Substitutions in a minibinder against a Pseudomonas Rap1a/Tai family immunity protein

The target was a Rap1a/Tai family immunity protein from Pseudomonas.

Target sequence: MNMDFKAACLMTFATFLPCAASAAELAPGVLDAQWLVKNCGSVPQDSSVKPSGIGAAAEAGACIGYLGALAETAPILNRVVPANAQVCTQGQVSPAGLARVVLDYIKRRPAVAGDPRLVVSLAALSEKYPCR

Starting binder sequence: MRERFTEEAAAELVREAVRRGLSGGAFAPLDDLIRAFLPPESRRRLRRRLRRDPEAREVAERIFSS

A model of the two together, with the target as the first chain:
């Protein structure tokens, strides 16, 4: 049965992705929002501040790369995601700004840490940058 | 909402990302989406479709190298 990731489980307000997978289906800290907490937490808030080592730099780069890619693909993702997950940036958004939005969202809603990282990223960015 | 995520929709998203000249990093969110919404059988068919598309073939090999 290949229904584990069907959008039907996630057609509600929360997400359009599958329901939170059974405990064995999401790799913790890799495919869930814990990945965002770990990697985006290493992004300096001030662009003049450098990451504090090679590990922190790699984490910051991974976060920036993922969220930047998501913002870049948003115009095409918007064709397939529900309205409450659509992302419309009006202009350029800094990498540190994207990371801050996601971290603040998770801080306000810590229960989402086990949800898919894509879903949490879209929820956070669509809340801050709605397509009204 | 009403639109279901299908093999055809996924193929169009990949082609659009390639057409926009997005970097290799741009495919991580698409990969997450494809893995979340398409069953393994559908992902195999998507890969075969994209491998026959000259615009998408190189990217398809990276996304579906599993």
């Amino acid at each position: 049965m290949n229904m584990d990731f069907k959008a039907a489980c996630l057609m509600t307000f929360a997400t359009f992705l599958p329901c939170a997978a059974s405990a064995a289906e999401l790799a913790p800290g890799v495919l869930d929002a814990q990945w965002l907490v770990k990697n985006c937490g290493s992004v300096p808030q001030d662009s003049s501040v450098k990451p504090s080592g090679i590990g922190a730099a790699a984490e910051a780069g991974a976060c920036i790369g993922y969220l930047g890619a998501l913002a870049e693909t948003a115009p095409i993702l918007n064709r397939v995601v529900p309205a409450n997950a659509q992302v419309c940036t009006q202009g350029q958004v800094s990498p540190a700004g994207l990371a801050r939005v996601v971290l603040d969202y998770i801080k306000r809603r810590p229960a989402v840490a086990g949800d898919p990282r894509l879903v949490v990223s879209l929820a956070a960015l669509s809340e801050k940058y709605p397509c009204r | 909402m009403r639109e279901r995520f299908t093999e055809e929709a996924a193929a169009e998203l990949v082609r659009e990302a390639v057409r926009r000249g997005l970097s290799g990093g741009a495919f991580a969110p698409l990969d997450d989406l494809i893995r979340a919404f398409l069953p393994p059988e559908s992902r195999r068919r998507l890969r075969r479709r994209l491998r026959r598309d000259p615009e998408a073939r190189e990217v398809a090999e990276r996304i579906f190298s599993s």

All structures and effects on binding were computed rather than measured, and may be mistaken.

The binder substitution p.Glu3Asp left predicted binding essentially unchanged. The pose shifted, but neither acidic side chain made a lasting contact with the target from this N-terminal loop position. The starting design remained the incumbent.

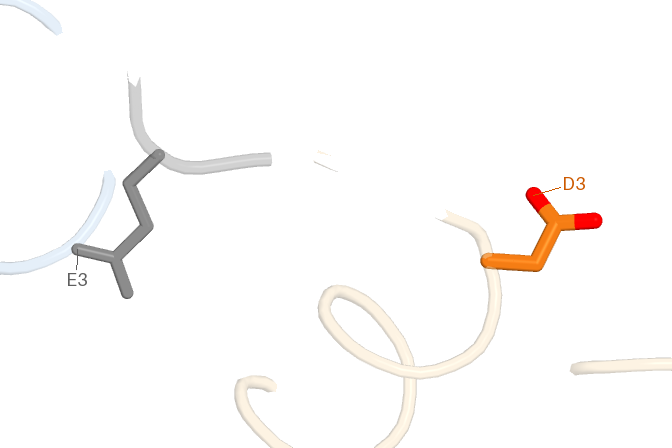
Close-up of p.Glu3Asp with the old binder laid onto the new pose, the old side chain gray and the new one orange; target residues, blue when shown, are too distant to appear. Only one of the repeated predictions is pictured each time, with dashes for its possible hydrogen bonds; only those that persist from model to model count as bonds in the text.

With p.Glu12Gln, in helix 1, computed binding stayed about level. Glu12 had formed a salt bridge with target Arg79, whereas the neutral glutamine had no steady partner. That charge pair therefore seemed to contribute little. The substitution was not kept.

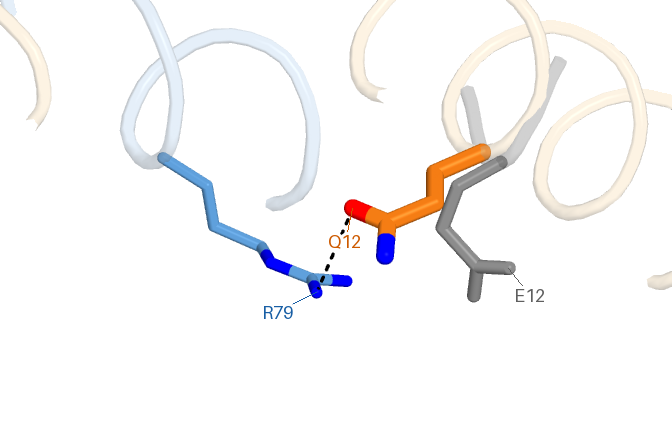
The p.Glu12Gln site with target Arg79.

The mutant p.Ala28Met/p.Pro40Ser was predicted to bind much more weakly and was dropped. Ala28, in helix 2, had rested against target Tyr66, while Pro40, in helix 3, had no stable contact. The mutant could not be placed reliably on the target. Methionine may have been too bulky beside the aromatic ring, although losing the proline could also have altered the fold.

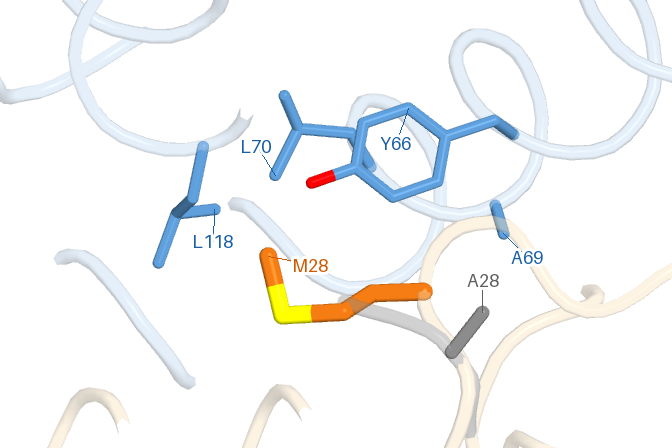
The p.Ala28Met site, laid onto the earlier pose, with target Tyr66, Ala69, Leu70 and Leu118.

Predicted binding was about the same for p.Glu3His/p.Ala17Gly, so the incumbent stood. Loop position 3 again held no steady contact. In helix 1, Ala17 had only grazed target Ile76, and glycine lost that touch as the pose shifted. The alanine methyl group apparently added little.

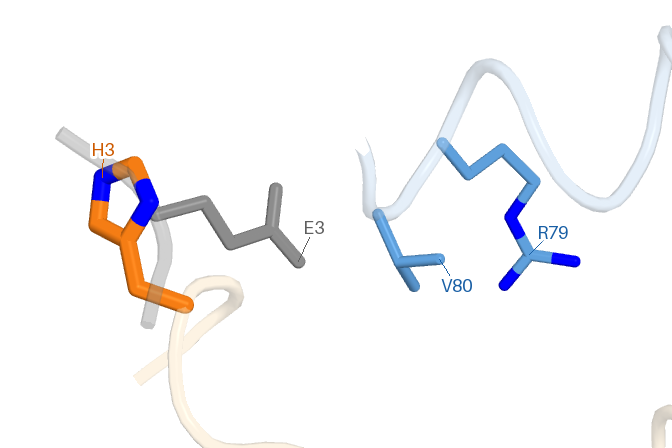
The p.Glu3His site with target Arg79 and Val80.

Computed binding went down sharply with p.Phe37Trp/p.Pro39Asn, which was discarded. Phe37, in helix 2, had brushed target Phe5, and Pro39, in the following loop, had no regular partner. No dependable pose emerged for the mutant. Such sparse contacts did not explain the loss; a larger ring or a more flexible loop might have disturbed the binder's own structure.

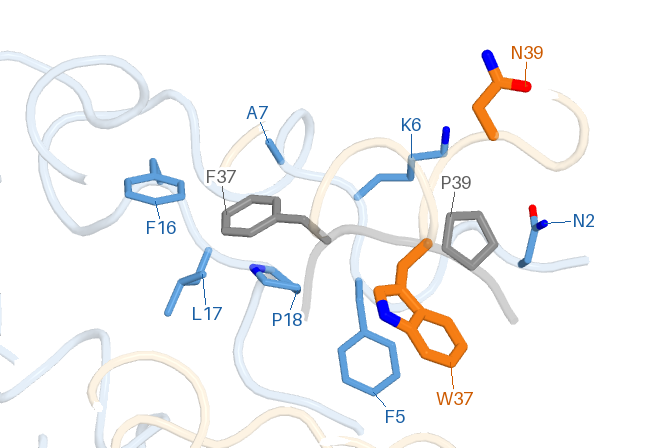
The p.Phe37Trp/p.Pro39Asn sites, laid onto the earlier pose, with target residues including Phe5, Phe16, Leu17 and Pro18.

The mutant p.Glu16Ile/p.Phe37Trp was inferior by the score and was not retained. Glu16, in helix 1, had lain against target Ile76. Isoleucine might have suited that nonpolar neighbour, but the pose was too uncertain to assign new contacts. Both mutants carrying Trp37 had lost ground, which cast suspicion on tryptophan without isolating it.

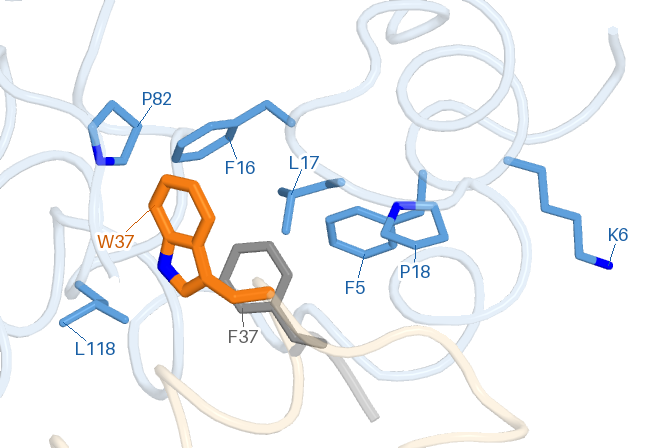
The p.Phe37Trp site with target residues including Phe5, Phe16, Pro82 and Leu118.

In helix 2, p.Asp32Arg was predicted to impair binding. Asp32 had made a hydrogen bond to target Tyr66 and a salt bridge to target Arg117, while fitting against Arg117 and Leu118. With arginine, no reliable arrangement was found. A long, positive side chain probably replaced attraction to Arg117 with repulsion, and the aspartate was retained.

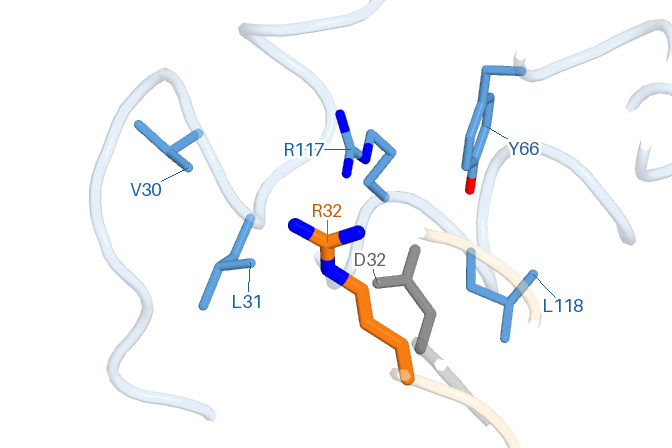
The p.Asp32Arg site with target Val30, Leu31, Tyr66, Arg117 and Leu118.

For p.Leu13Ser/p.Ala28Gln, predicted binding was greatly reduced, and the incumbent stayed. Leu13, in helix 1, had covered target Ile76 and Val80, and Ala28 had met target Tyr66. The mutant's placement was uncertain. A small polar serine would cover that hydrophobic patch poorly, and glutamine might crowd the tyrosine; either or both could have been responsible.

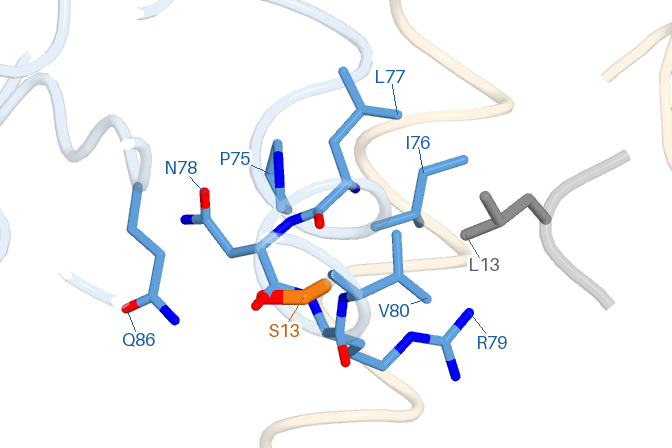
The p.Leu13Ser site, laid onto the earlier pose, with target residues including Ile76, Leu77 and Val80.

The mutant p.Asp32Trp was far inferior by the score and was set aside. It yielded no trustworthy pose. Tryptophan is bulky and cannot form a salt bridge with target Arg117. Together with the arginine result, this suggested that the site beside target Tyr66 and Arg117 favored a short, negatively charged hydrogen-bond acceptor.

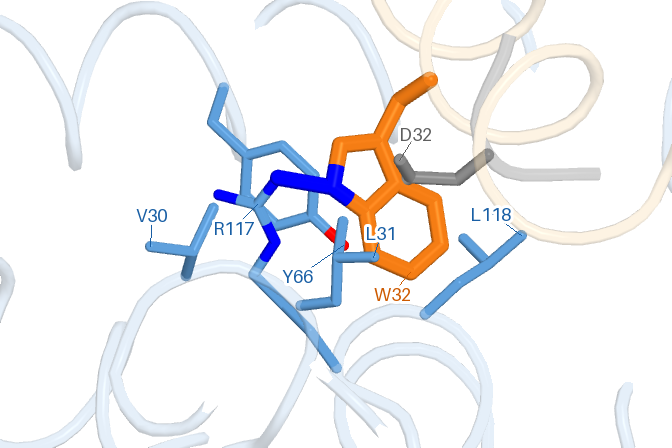
The p.Asp32Trp site with target Val30, Leu31, Tyr66, Arg117 and Leu118.

The mutant p.Asp31His/p.Ala36Ile, with both substitutions in helix 2, was predicted to bind more tightly and became the incumbent. Position 31 had no steady contact before or after. Ala36 had also lacked one, but in the shifted pose Ile36 reached target Pro116 and Leu118. Added hydrophobic contact was a plausible cause, though the histidine's share could not be separated.

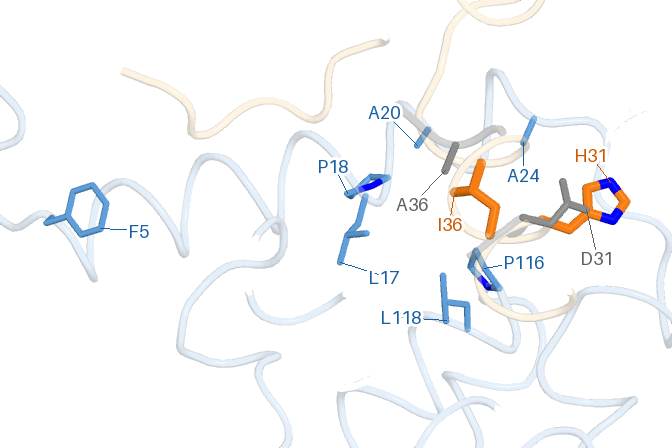
The p.Asp31His/p.Ala36Ile sites with target residues including Pro116 and Leu118.

Computed binding went down with p.Leu13Gly/p.Phe37Val, and neither substitution was kept. Where Leu13 had engaged target Ile76 and Val80, glycine scarcely reached Ile76. Phe37 lay against target Phe16 in the incumbent, but valine found no lasting partner. The pose moved, and binder Arg20 also lost Ile76. Trimming either hydrophobic side chain could have accounted for the decline.

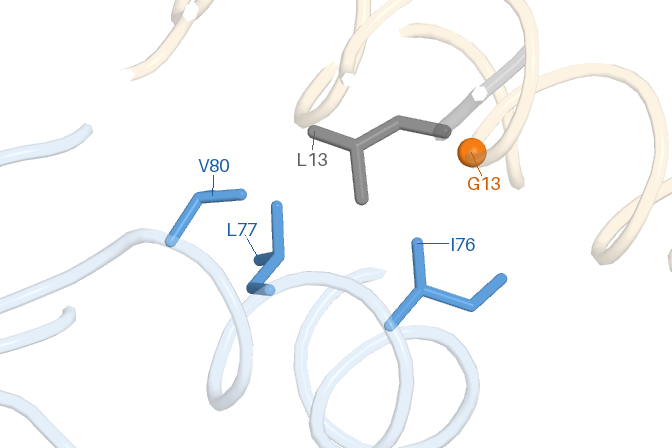
The p.Leu13Gly site with target Ile76, Leu77 and Val80.

Predicted binding improved with p.Leu13Met/p.Arg35Tyr, and both substitutions were carried forward. Met13 preserved the contacts with target Ile76 and Val80. In helix 2, Arg35 had skimmed target Leu31, while Tyr35 had no stable contact. As the pose shifted, binder Leu22 met target Ile76 and binder Leu30 met target Leu77, although binder Arg19 approached the like charge of target Arg79. The broader nonpolar contact may have outweighed that repulsion, but neither substitution could be credited alone.

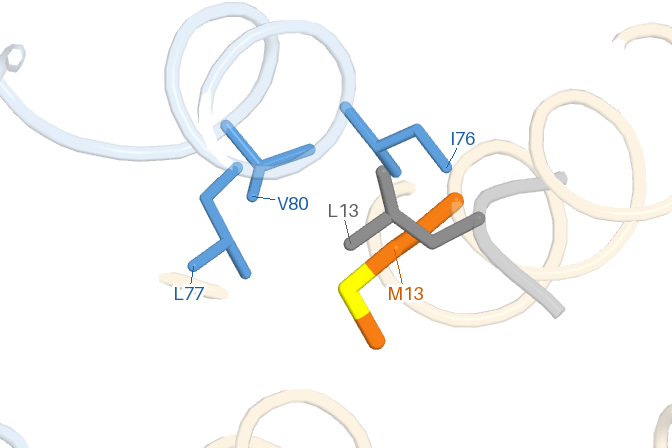
The p.Leu13Met site with target Ile76, Leu77 and Val80.

With p.Ala28Val, the binder was predicted to bind far more weakly, so alanine stayed. Valine still touched target Tyr66, but neighbouring binder Pro29 no longer did. Binder Glu16 and Arg19 drew away from target Arg79, and binder Met1 picked up target Val81. The branched side chain may have wedged helix 2 away from the tyrosine, consistent with the large losses in mutants carrying methionine or glutamine here.

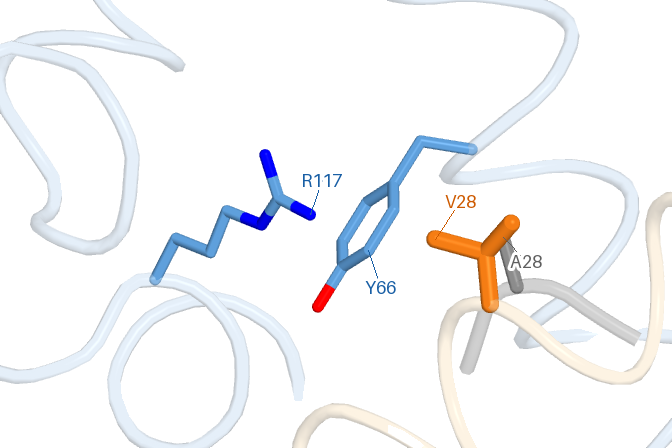
The p.Ala28Val site with target Tyr66 and Arg117.

The mutant p.Val18Ala, in helix 1, was superior by the score and became the incumbent. Neither residue contacted the target steadily. Elsewhere, binder Ile36 gained packing against target Val30 and Leu118, while binder Glu16, Asp32 and Phe37 lost packing against target Arg79, Tyr66 and Val119, respectively. The effect appeared indirect: alanine is smaller and favors helices more than valine, and may have let the helices settle differently.

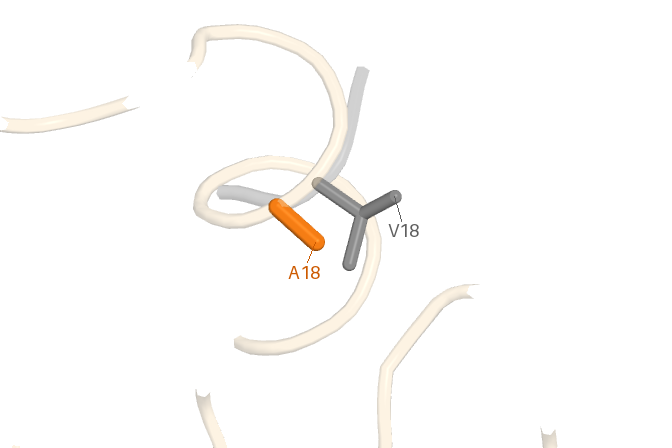
The p.Val18Ala site, with no target residue near enough to draw.

Computed binding went up with p.Phe27Leu, in helix 2, and the substitution joined the incumbent. Neither phenylalanine nor leucine had a persistent target partner, so the contacts did not explain the gain. Altered packing within the binder was one possibility.

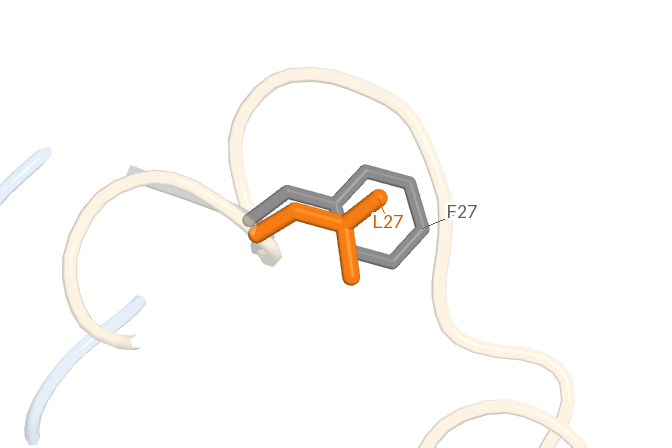
The p.Phe27Leu site, with no target residue near enough to draw.

In helix 1, p.Arg20Ile reduced predicted binding and was not adopted. Arg20 had leaned on target Ile76, whereas isoleucine made only glancing contact in a shifted pose. Arginine's long, flexible chain probably supplied a reach that the shorter, branched residue lacked, despite isoleucine being more hydrophobic.

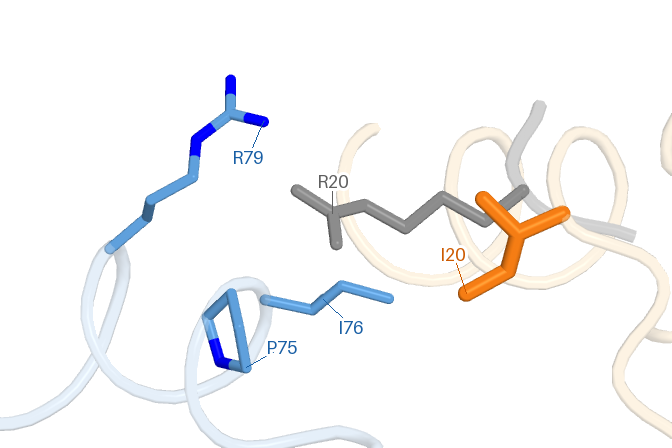
The p.Arg20Ile site with target Pro75, Ile76 and Arg79.

The mutant p.Arg4His/p.Leu30Gln was predicted to impair binding severely and was rejected. In the N-terminal loop, His4 met target Val81 and Pro82, where Arg4 had no steady contact, and binder Met1 also reached Pro82. In helix 2, however, Gln30 hardly touched target Thr73 and Leu77, against which Leu30 had nestled. The pose moved, and binder Leu22, His31 and Ile36 lost target Glu72, Gly29 and Val30, respectively. A polar amide at this largely nonpolar site was the likelier cause, though it was not tested alone.

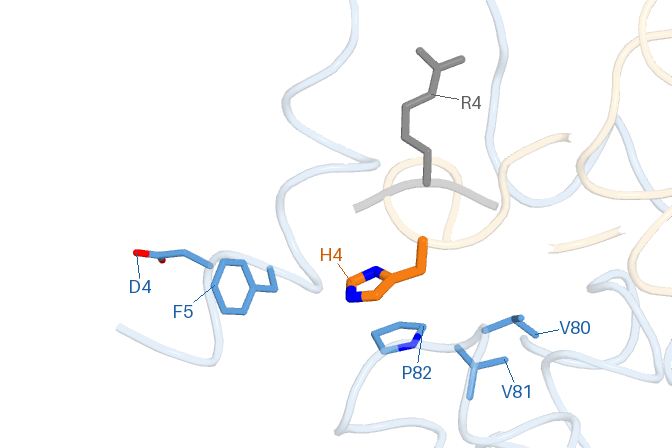
The p.Arg4His site with target residues including Val80, Val81 and Pro82.

The best design overall was p.Leu13Met/p.Val18Ala/p.Phe27Leu/p.Asp31His/p.Arg35Tyr/p.Ala36Ile. It was predicted to bind far more tightly than the starting design, and its interface was modelled with confidence.

Final binder sequence: MRERFTEEAAAEMVREAARRGLSGGALAPLHDLIYIFLPPESRRRLRRRLRRDPEAREVAERIFSS

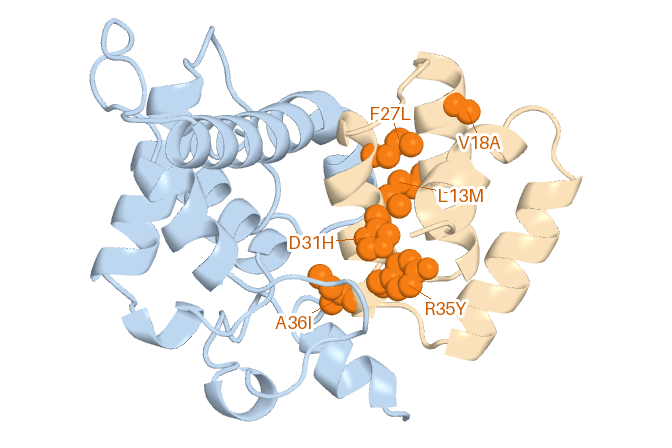
The whole final complex, with the target pale blue, the binder pale orange and side chains that differ from the start as orange spheres.

The predictions favored a binder that covered the target's hydrophobic surface around one specific polar anchor. That anchor was Asp32 in helix 2, a short acid paired with target Tyr66 and Arg117. Beside it, the favored arrangement had a very small residue, Ala28, against target Tyr66, and Pro29 against target Tyr66, Ala69 and Leu70. Aliphatic side chains filled out this face: Leu30 on target Thr73 and Leu77, Leu33 on target Leu118, and Ile36 on target Val30, Pro116 and Leu118. Binder His31 added a contact with target Gly29.

In helix 1, the predictions favored side chains long enough to reach target Ile76: methionine or leucine at position 13, Arg20, and Glu16, which also formed a salt bridge with target Arg79. From the binder's loops, Phe5 met target Val80 and Leu22 met target Glu72, though neither was varied. Away from the interface, the smaller Ala18 and Leu27 each improved computed binding.

The clearest changes to avoid, by these predictions, were enlarging binder position 28, putting a positive or bulky residue at 32, and shortening Arg20 to isoleucine. Serine or glycine at 13, glutamine at 30 and replacement of Phe37 also looked unfavorable, but that evidence came only from double mutants.